Antibody Fv edits against a Nif11 domain-containing protein

The binder covers a mostly helical surface of a Nif11 domain-containing protein, where a small hydrophobic patch lies among several glutamates, with a loop at one edge. Structures and outcomes alike come from comparing predicted interfaces, not from measurement.

Target sequence: MSMINQLKDVKTKDFAKHCYESSSVDKLREASEGSADQSEMEHWGLTEGQWEEAIVAALADHEAKE

Starting Fv: VH: EVQLQQSGAELVRAGSSVKMSCKASGYTFTDFYMNWVKQRPGQGLEWIGYIDPEDGDTKYNEKFKGKTTLTVDKSSSTAYMQLRSLTSEDSAVYFCARQIKREVVRALDYWGQGTTLTVSS VL: DIQMTQTTSSLSASLGDRVTISCRASQDIDGRLNWYQQKPDGTVSLLIYYFVIRKSGVPSRFSGSGSGTDYSLTISNLEQEDIATYFCQQGYSLPFTFGGGTKLEIK

Co-folded model of the target and the binder:
């Protein structure tokens, strides 16, 4: 059902769950519309594409819930 | 504030060429693709192509290959579109529009005001 | 090329109404669907990206939904400024393609 649950990569899904639970919708929107966060990518072991997938999935789940 | 300022309306003869411009401000020009979109009166929108201002790499809608050339001038943060061998079918409003360099979000997030092209016989 | 279809070309509603604009893709586009607003003066703005995400600054009365091939834009509590033509666009594959547009009028 959720966009996060559709993610296949375990690290990407774990990061998306973290973002969904720990970041505000406004912060996620800024992230999805701005530059990739290199520190988050390094900490979570993600490619830029995986980072984007996670941010967008978390944000989409918040938007759909409203 | 992100702005895309397009050049003024053009009235040109069939068979000639035209080159219109899109000047970007308020962001790092080379961080985003620049797209071009055509809108004929009373009709929908057609994607022409985009250019990567960093290295000049282009992607064209096959329909517009041979008709169009996209270029940039990094020093002036300006994108250009040249249309050649103009016919009445080329009469339209042309937009430039910015796209973040991403794979999931492939949206045109800021648009210029449009340039009206009228081709006379 | 992926064809995008908006079967309703124009739509008339009253201030305060809730309207829904539909968009269908000729194949599954996995949520890579964007919505644009074109005001009567010709200006174009991004409203919704990734079928459901409001661009920053877009009022909450705008919402998107859908999946696969079928997508919708809903506008609640219509305001005078919502007079515009609304276009969907798929970002799934090149060439990007747009729906034919739905013109919204306030009666």
């Amino acid at each position: 059902m959720s966009m996060i649950n559709q993610l296949k990569d375990v690290k990407t899904k774990d990061f998306a769950k973290h973002c969904y639970e720990s970041s505000s919708v406004d912060k996620l929107r800024e992230a999805s519309e701005g530059s990739a966060d290199q520190s988050e990518m390094e900490h979570w072991g993600l490619t830029e594409g995986q980072w984007e997938e996670a941010i967008v999935a978390a944000l989409a789940d918040h938007e759909a819930k409203e | 504030e992100v702005q895309l300022q397009q050049s003024g309306a053009e009235l040109v003869r069939a068979g000639s060429s035209v080159k219109m411009s899109c000047k970007a401000s308020g962001y790092t020009f080379t961080d985003f693709y620049m797209n071009w979109v055509k809108q004929r009166p009373g009709q929908g929108l057609e994607w022409i192509g985009y250019i990567d201002p960093e290295d000049g790499d282009t992607k064209y809608n096959e329909k517009f290959k041979g008709k169009t050339t996209l270029t940039v001038d990094k020093s002036s943060s300006t994108a250009y579109m040249q249309l050649r061998s103009l016919t009445s079918e080329d009469s339209a409003v042309y937009f430039c529009a910015r796209q973040i360099k991403r794979e999931v979000v492939r949206a045109l997030d800021y648009w210029g005001q449009g340039t009206t092209l009228t081709v006379s016989s | 090329d992926i064809q995008m279809t908006q079967t309703t070309s124009s739509l008339s509603a009253s201030l305060g109404d809730r309207v829904t604009i539909s968009c269908r893709a000729s194949q599954d586009i996995d949520g890579r669907l964007n919505w644009y607003q074109q005001k009567p003066d010709g200006t174009v703005s991004l409203l919704i990206y990734y079928f459901v995400i409001r661009k920053s600054g877009v009022p909450s009365r705008f919402s998107g939904s859908g999946s696969g091939t079928d997508y919708s834009l809903t506008i609640s509590n219509l305001e005078q400024e919502d007079i515009a033509t609304y276009f969907c666009q798929q970002g799934y594959s090149l060439p990007f393609t747009f729906g034919g547009g739905t013109k919204l009028e306030i009666k």

Numbering is sequential along each chain and follows no antibody scheme. Binder residues carry VH or VL, and the rest belong to the target. Each trial edits the best design so far, called the template, and is compared with it. Edits carry forward only where stated.

Trial 1 changes R to V at position 102 of VH, in CDR-H3. The arginine forms a salt bridge with target E48, hydrogen-bonds to the G34 backbone and lies against E52. The variant underperforms by a wide margin in silico. Valine touches S32, E52 and V56, but these contacts probably cannot replace a positive charge beside two glutamates.

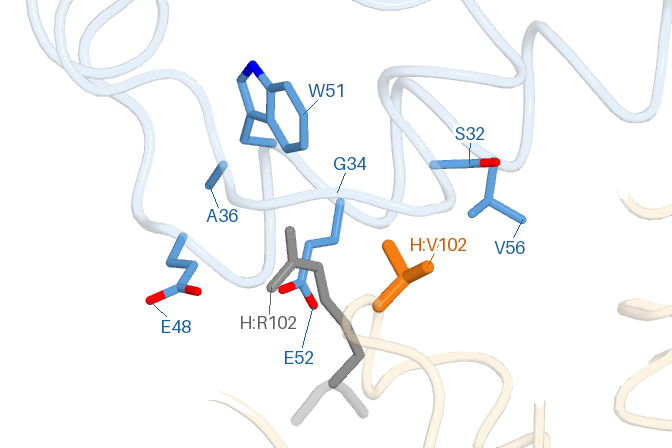
R to V at VH position 102, with the old side chain gray, the new one orange, and target residues including G34, E48 and E52 blue. Dashes in these pictures mark polar contacts in a single prediction; the text follows the consensus of the predictions, so the two can differ.

Trial 2 combines V to E at position 105 of VH with S to Y at position 56 of VL, in CDR-L2. The valine's backbone hydrogen-bonds to target E52, while the serine touches R29 and bonds to E33. The pair is computed to be strongly unfavorable. No reliable binding arrangement emerges, so charge repulsion and crowding by the ring are only possibilities.

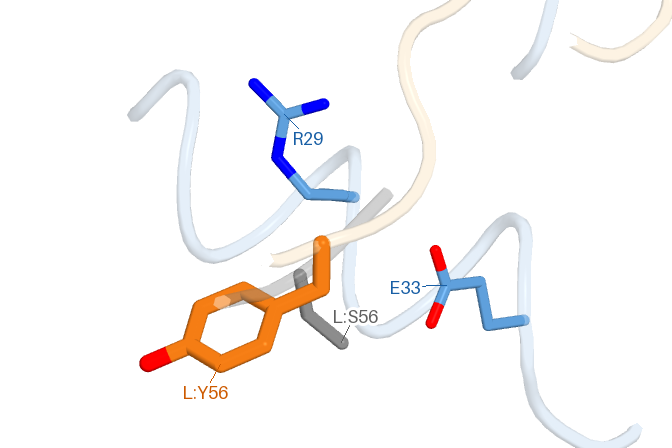
S to Y at VL position 56, with target R29 and E33.

Trial 3 makes E to D at position 103 of VH and Y to S at position 49 of VL. The glutamate's backbone bonds to target E52, and the tyrosine, a framework residue, rests on S32 and E33 and hydrogen-bonds to both. This design greatly underperforms in silico. Aspartate keeps the backbone bond, whereas serine has no lasting contact, making the missing tyrosine the likelier cause.

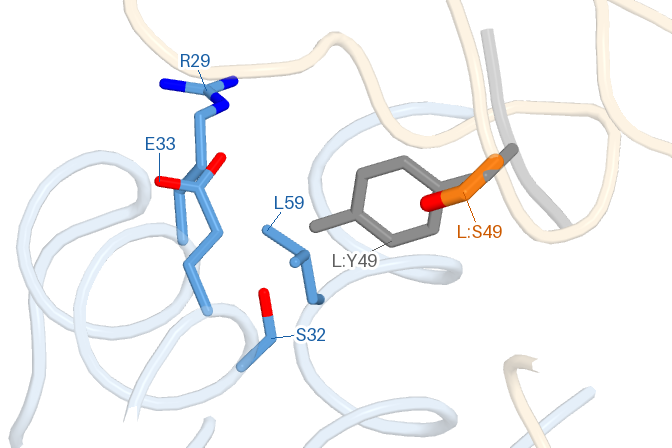
Y to S at VL position 49, with target S32 and E33.

Trial 4 changes G to Y at position 31 of VL, a CDR-L1 site with no consistent target contact. The edit is computed to be favorable and enters the template. The tyrosine lies against target M3 and hydrogen-bonds to Q6, apparently extending the interface to surface that glycine cannot reach.

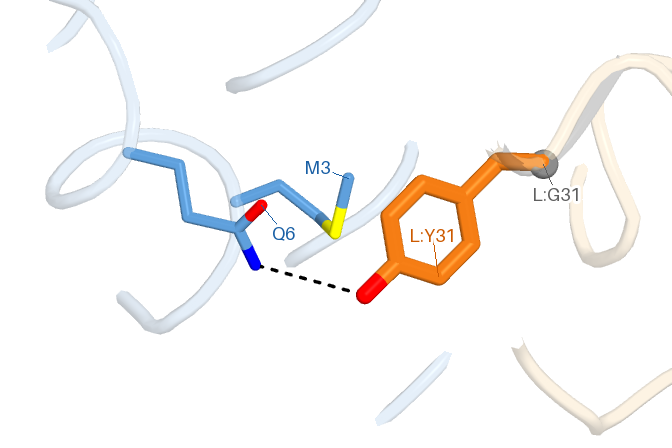
G to Y at VL position 31, with target M3 and Q6.

Trial 5 makes I to M at position 100 and R to T at position 102, both in VH. The isoleucine touches target G34, and the arginine engages G34, E48 and E52. The variant underperforms in silico. Methionine meets E33 and threonine meets E52, but the salt bridge is gone, as are the backbone bonds from VH positions 103 to 105 to E52. The loop probably sits less well.

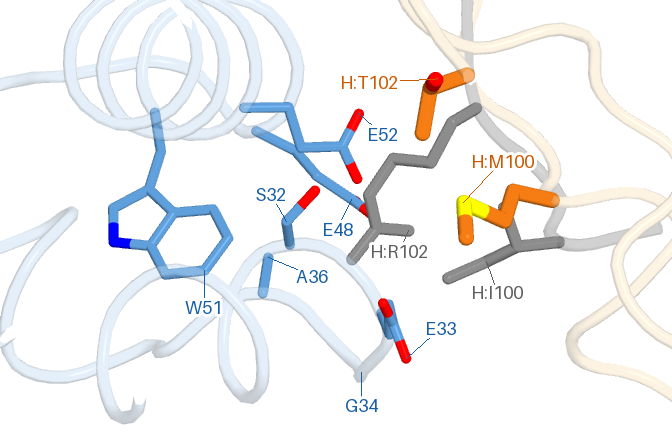
I to M at VH position 100 and R to T at position 102, with target E33, E48 and E52.

Trial 6 pairs R to S at position 102 of VH with Y to F at position 31 of VL, replacing the partners of target E48 and Q6. The result is computed to be highly unfavorable. Serine bonds to E52 and phenylalanine still touches M3, but neither the salt bridge nor the Q6 hydrogen bond survives. Both losses may contribute.

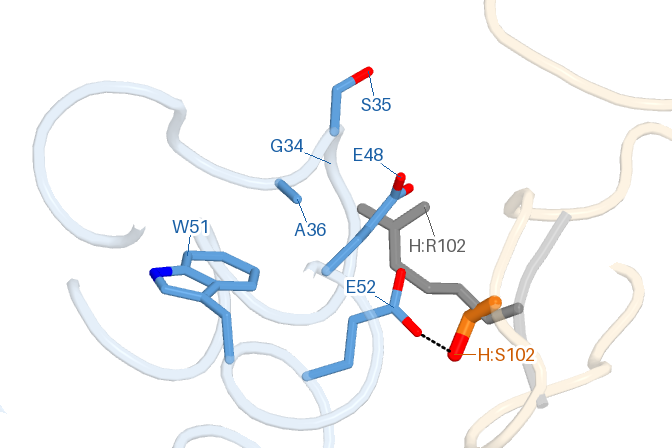
R to S at VH position 102, with target G34, E48 and E52.

Trial 7 makes Y to F at position 49 and F to L at position 51, both in VL. The tyrosine hydrogen-bonds to target S32 and E33, and the original phenylalanine rests on M3. In silico, the design underperforms severely. The new residues only graze S32 and M3, and VH R102 loses its salt bridge. The missing hydroxyl, the smaller leucine or both may unsettle the fit.

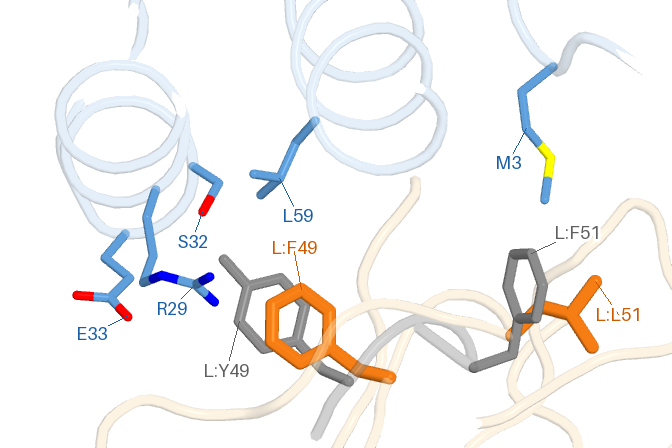
Y to F at VL position 49 and F to L at position 51, with target M3, S32 and E33.

Trial 8 changes E to K at position 103 of VH, whose backbone bonds to target E52. The edit is computed to be neutral, and the template stays. Lysine makes the same bond, which suggests that side-chain charge matters little here.

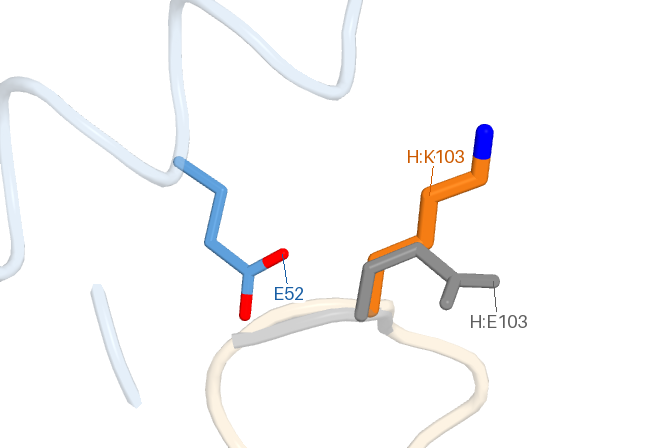
E to K at VH position 103, with target E52.

Trial 9 makes K to G at position 101 and E to Y at position 103 of VH. The lysine only brushes target E48, and the glutamate offers its backbone to E52. The pair outperforms the template in silico, and both edits carry forward. Tyrosine keeps the bond and lies over E48 and G49, while glycine hardly meets the target. Because G49 has no side chain, it plausibly leaves room for a ring, though added loop flexibility may also help.

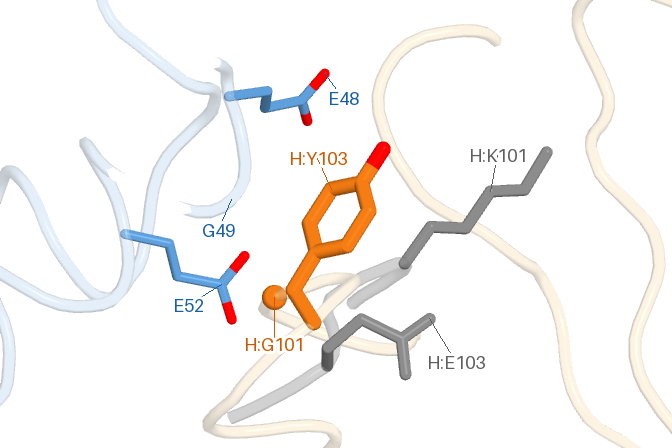
K to G at VH position 101 and E to Y at position 103, with target E48, G49 and E52.

Trial 10 combines F to Q at position 32 of VH, in CDR-H1, with Y to I at position 50 of VL, in CDR-L2. The phenylalanine touches target G34, and the tyrosine spans M3, V56 and A60. The combination is computed to be very unfavorable. Glutamine bonds to the E33 backbone, isoleucine reaches only V56, and VL Y31 loses its bond to Q6. Thinner coverage of the hydrophobic patch is a likely contributor.

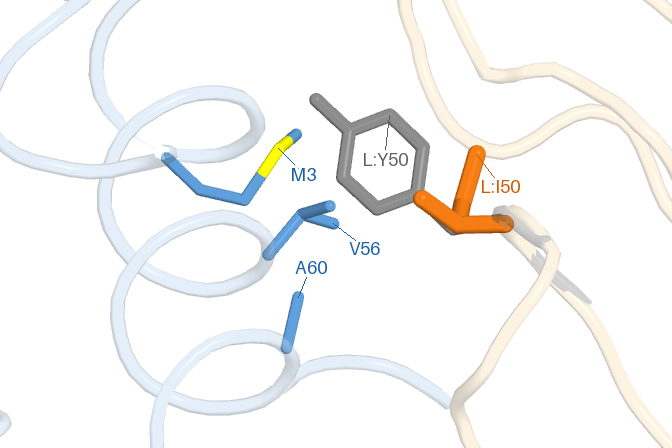
Y to I at VL position 50, with target M3, V56 and A60.

Trial 11 changes I to R at position 53 of VL, where isoleucine sits among target V56, L59, A60 and E63. The variant underperforms heavily in silico. Its placement is too uncertain to assign contacts, but a long, charged side chain presumably fits poorly on this largely nonpolar stretch of helix.

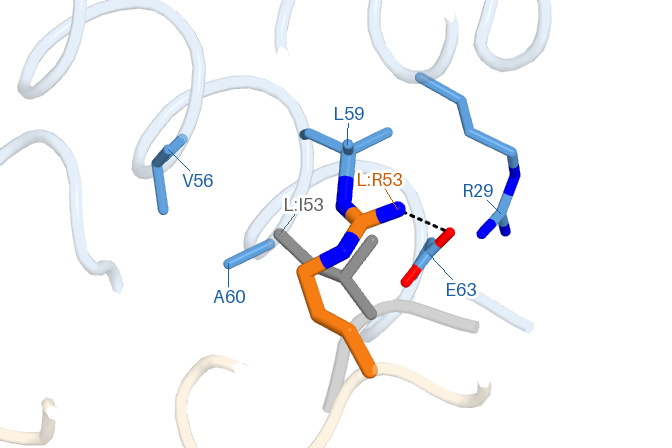
I to R at VL position 53, with target V56, L59, A60 and E63.

Trial 12 changes R to Y at position 102 of VH. Here the arginine pairs with target E48 and bonds through its backbone to E52. The edit is computed to be strongly unfavorable. The complex cannot be modelled with confidence, so lost charge and added width remain untested explanations.

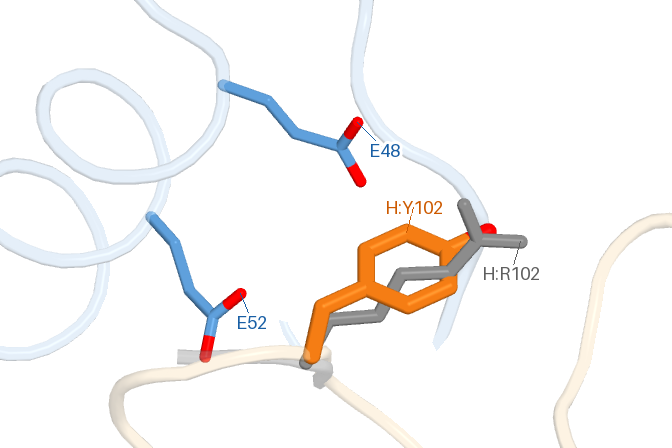
R to Y at VH position 102, overlaid on the template's pose, with target E48 and E52.

Trial 13 makes V to I at position 52 and I to V at position 53 of VL. The original valine touches target A60 and E63, and its neighbor touches those plus V56 and L59. The design outperforms the template in silico and replaces it. VL I52 also reaches A64, VL V53 keeps L59 and A60, and VL R54 gains a backbone bond to E63. Shifting one carbon's worth of bulk may seat CDR-L2 better along the helix.

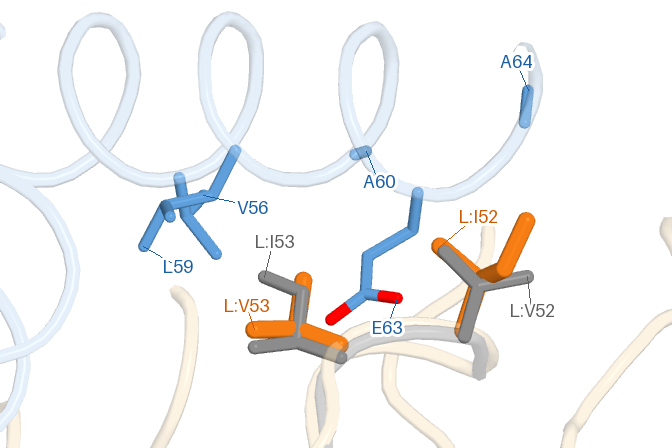
V to I at VL position 52 and I to V at position 53, with target L59, A60, E63 and A64.

Trial 14 changes R to F at position 102 of VH, where the arginine now shows only a backbone bond to target E52. The variant underperforms in silico. Phenylalanine keeps that bond, so the contacts do not explain the result. Longer-range attraction between arginine and the acidic surface might.

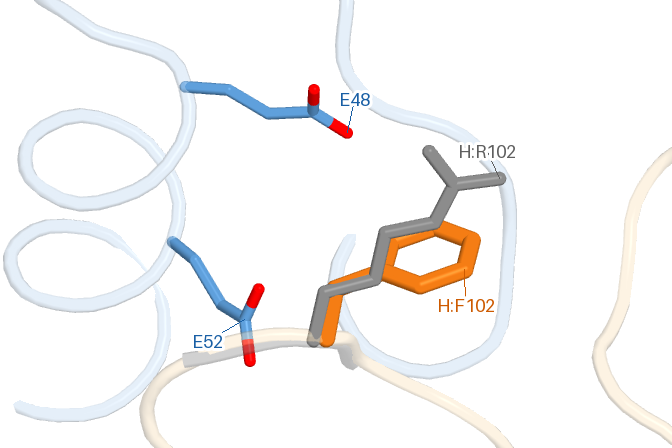
R to F at VH position 102, with target E48 and E52.

Trial 15 makes G to L at position 101 and R to G at position 106 of VH, both of which just skim target E52. The design matches the template in silico and is not kept. Leucine touches S32 and E52, glycine has no stable contact, and VH V105 loses its backbone bond to E52. Gains and losses may cancel.

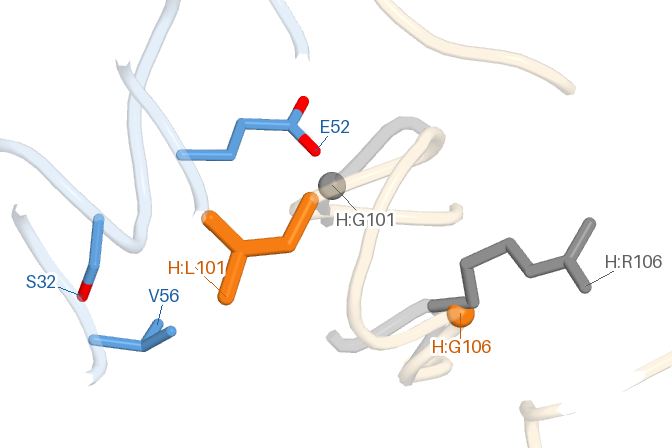
G to L at VH position 101 and R to G at position 106, with target S32, E52 and V56.

Trial 16 edits the same lightly engaged VH sites, with G to H at position 101 and R to N at position 106. The pair is computed to be about neutral, leaving the template unchanged. Histidine bonds to target S32 and touches E52 and V56, while asparagine makes no regular contact. Lost bonds from VH V105 to E52 and VL Y31 to Q6 possibly offset the gain.

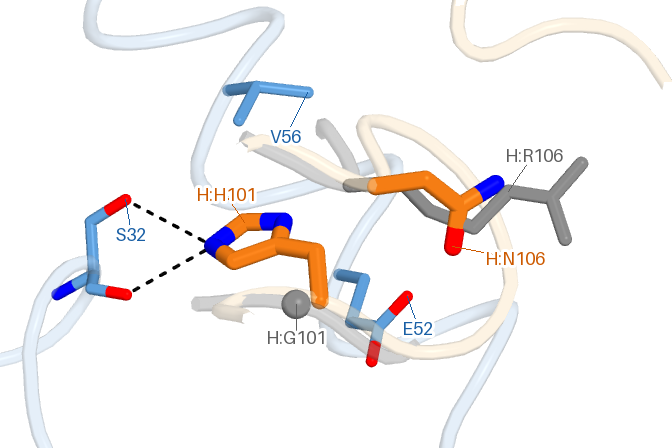
G to H at VH position 101 and R to N at position 106, with target S32, E52 and V56.

Trial 17 makes Y to A at position 31 and Y to L at position 50 of VL. Together these tyrosines cover target M3, Q6, V56 and A60. The variant greatly underperforms in silico. Alanine falls out of contact, leucine reaches only V56, and VL F51 leaves M3. Smaller side chains seem unable to span this surface.

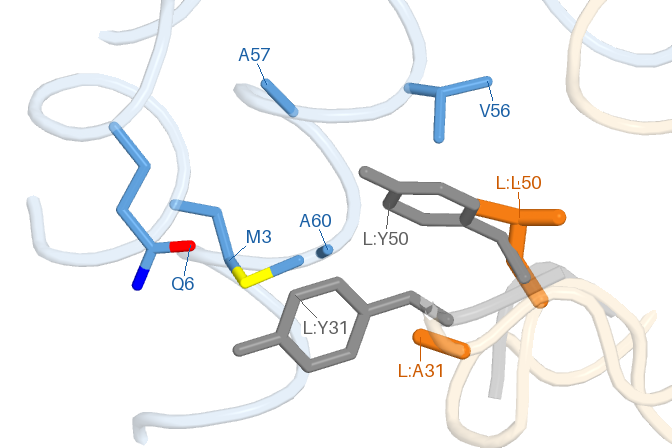
Y to A at VL position 31 and Y to L at position 50, with target M3, Q6, V56 and A60.

Trial 18 makes I to T at position 52 and S to D at position 56 of VL. The isoleucine touches target A60, E63 and A64, and the serine touches R29 and bonds to E33. The edits are computed to be unfavorable together. Threonine retains only A60, and aspartate keeps R29 and the backbone bond to E33 but loses the side-chain bond. Reduced packing and repulsion from E33 could both matter.

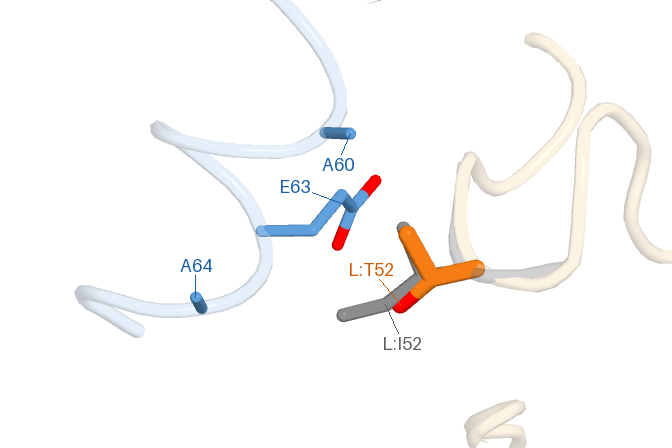
I to T at VL position 52, with target A60, E63 and A64.

The best design comes from trial 13. It far outperforms the start in silico, has a confidently predicted interface, and carries the new residues VH G101, VH Y103, VL Y31, VL I52 and VL V53.

Final Fv: VH: EVQLQQSGAELVRAGSSVKMSCKASGYTFTDFYMNWVKQRPGQGLEWIGYIDPEDGDTKYNEKFKGKTTLTVDKSSSTAYMQLRSLTSEDSAVYFCARQIGRYVVRALDYWGQGTTLTVSS VL: DIQMTQTTSSLSASLGDRVTISCRASQDIDYRLNWYQQKPDGTVSLLIYYFIVRKSGVPSRFSGSGSGTDYSLTISNLEQEDIATYFCQQGYSLPFTFGGGTKLEIK

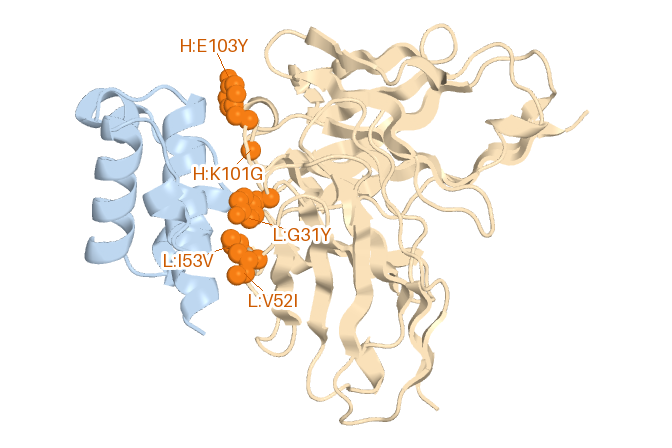
The final complex, with the target pale blue, the binder pale orange and side chains that differ from the start as orange spheres.

The predictions favor a CDR-H3 that offers the backbone of VH positions 102 to 105 to target E52, with arginine at VH 102. Tyrosine at VH 103 is favored together with glycine at VH 101, although VH 101 and 106 tolerate joint changes. In VL, they favor aromatic residues at 31, 50 and 51 around target M3, and compact hydrophobic residues at 52 and 53 against L59, A60 and A64. They also favor hydroxyls: VL Y31 for target Q6, and VL Y49 and VL S56 for E33. They argue against replacing VH R102, shrinking the VL rings, removing those hydroxyls or putting a charge on the hydrophobic patch, though much of that evidence comes from paired edits.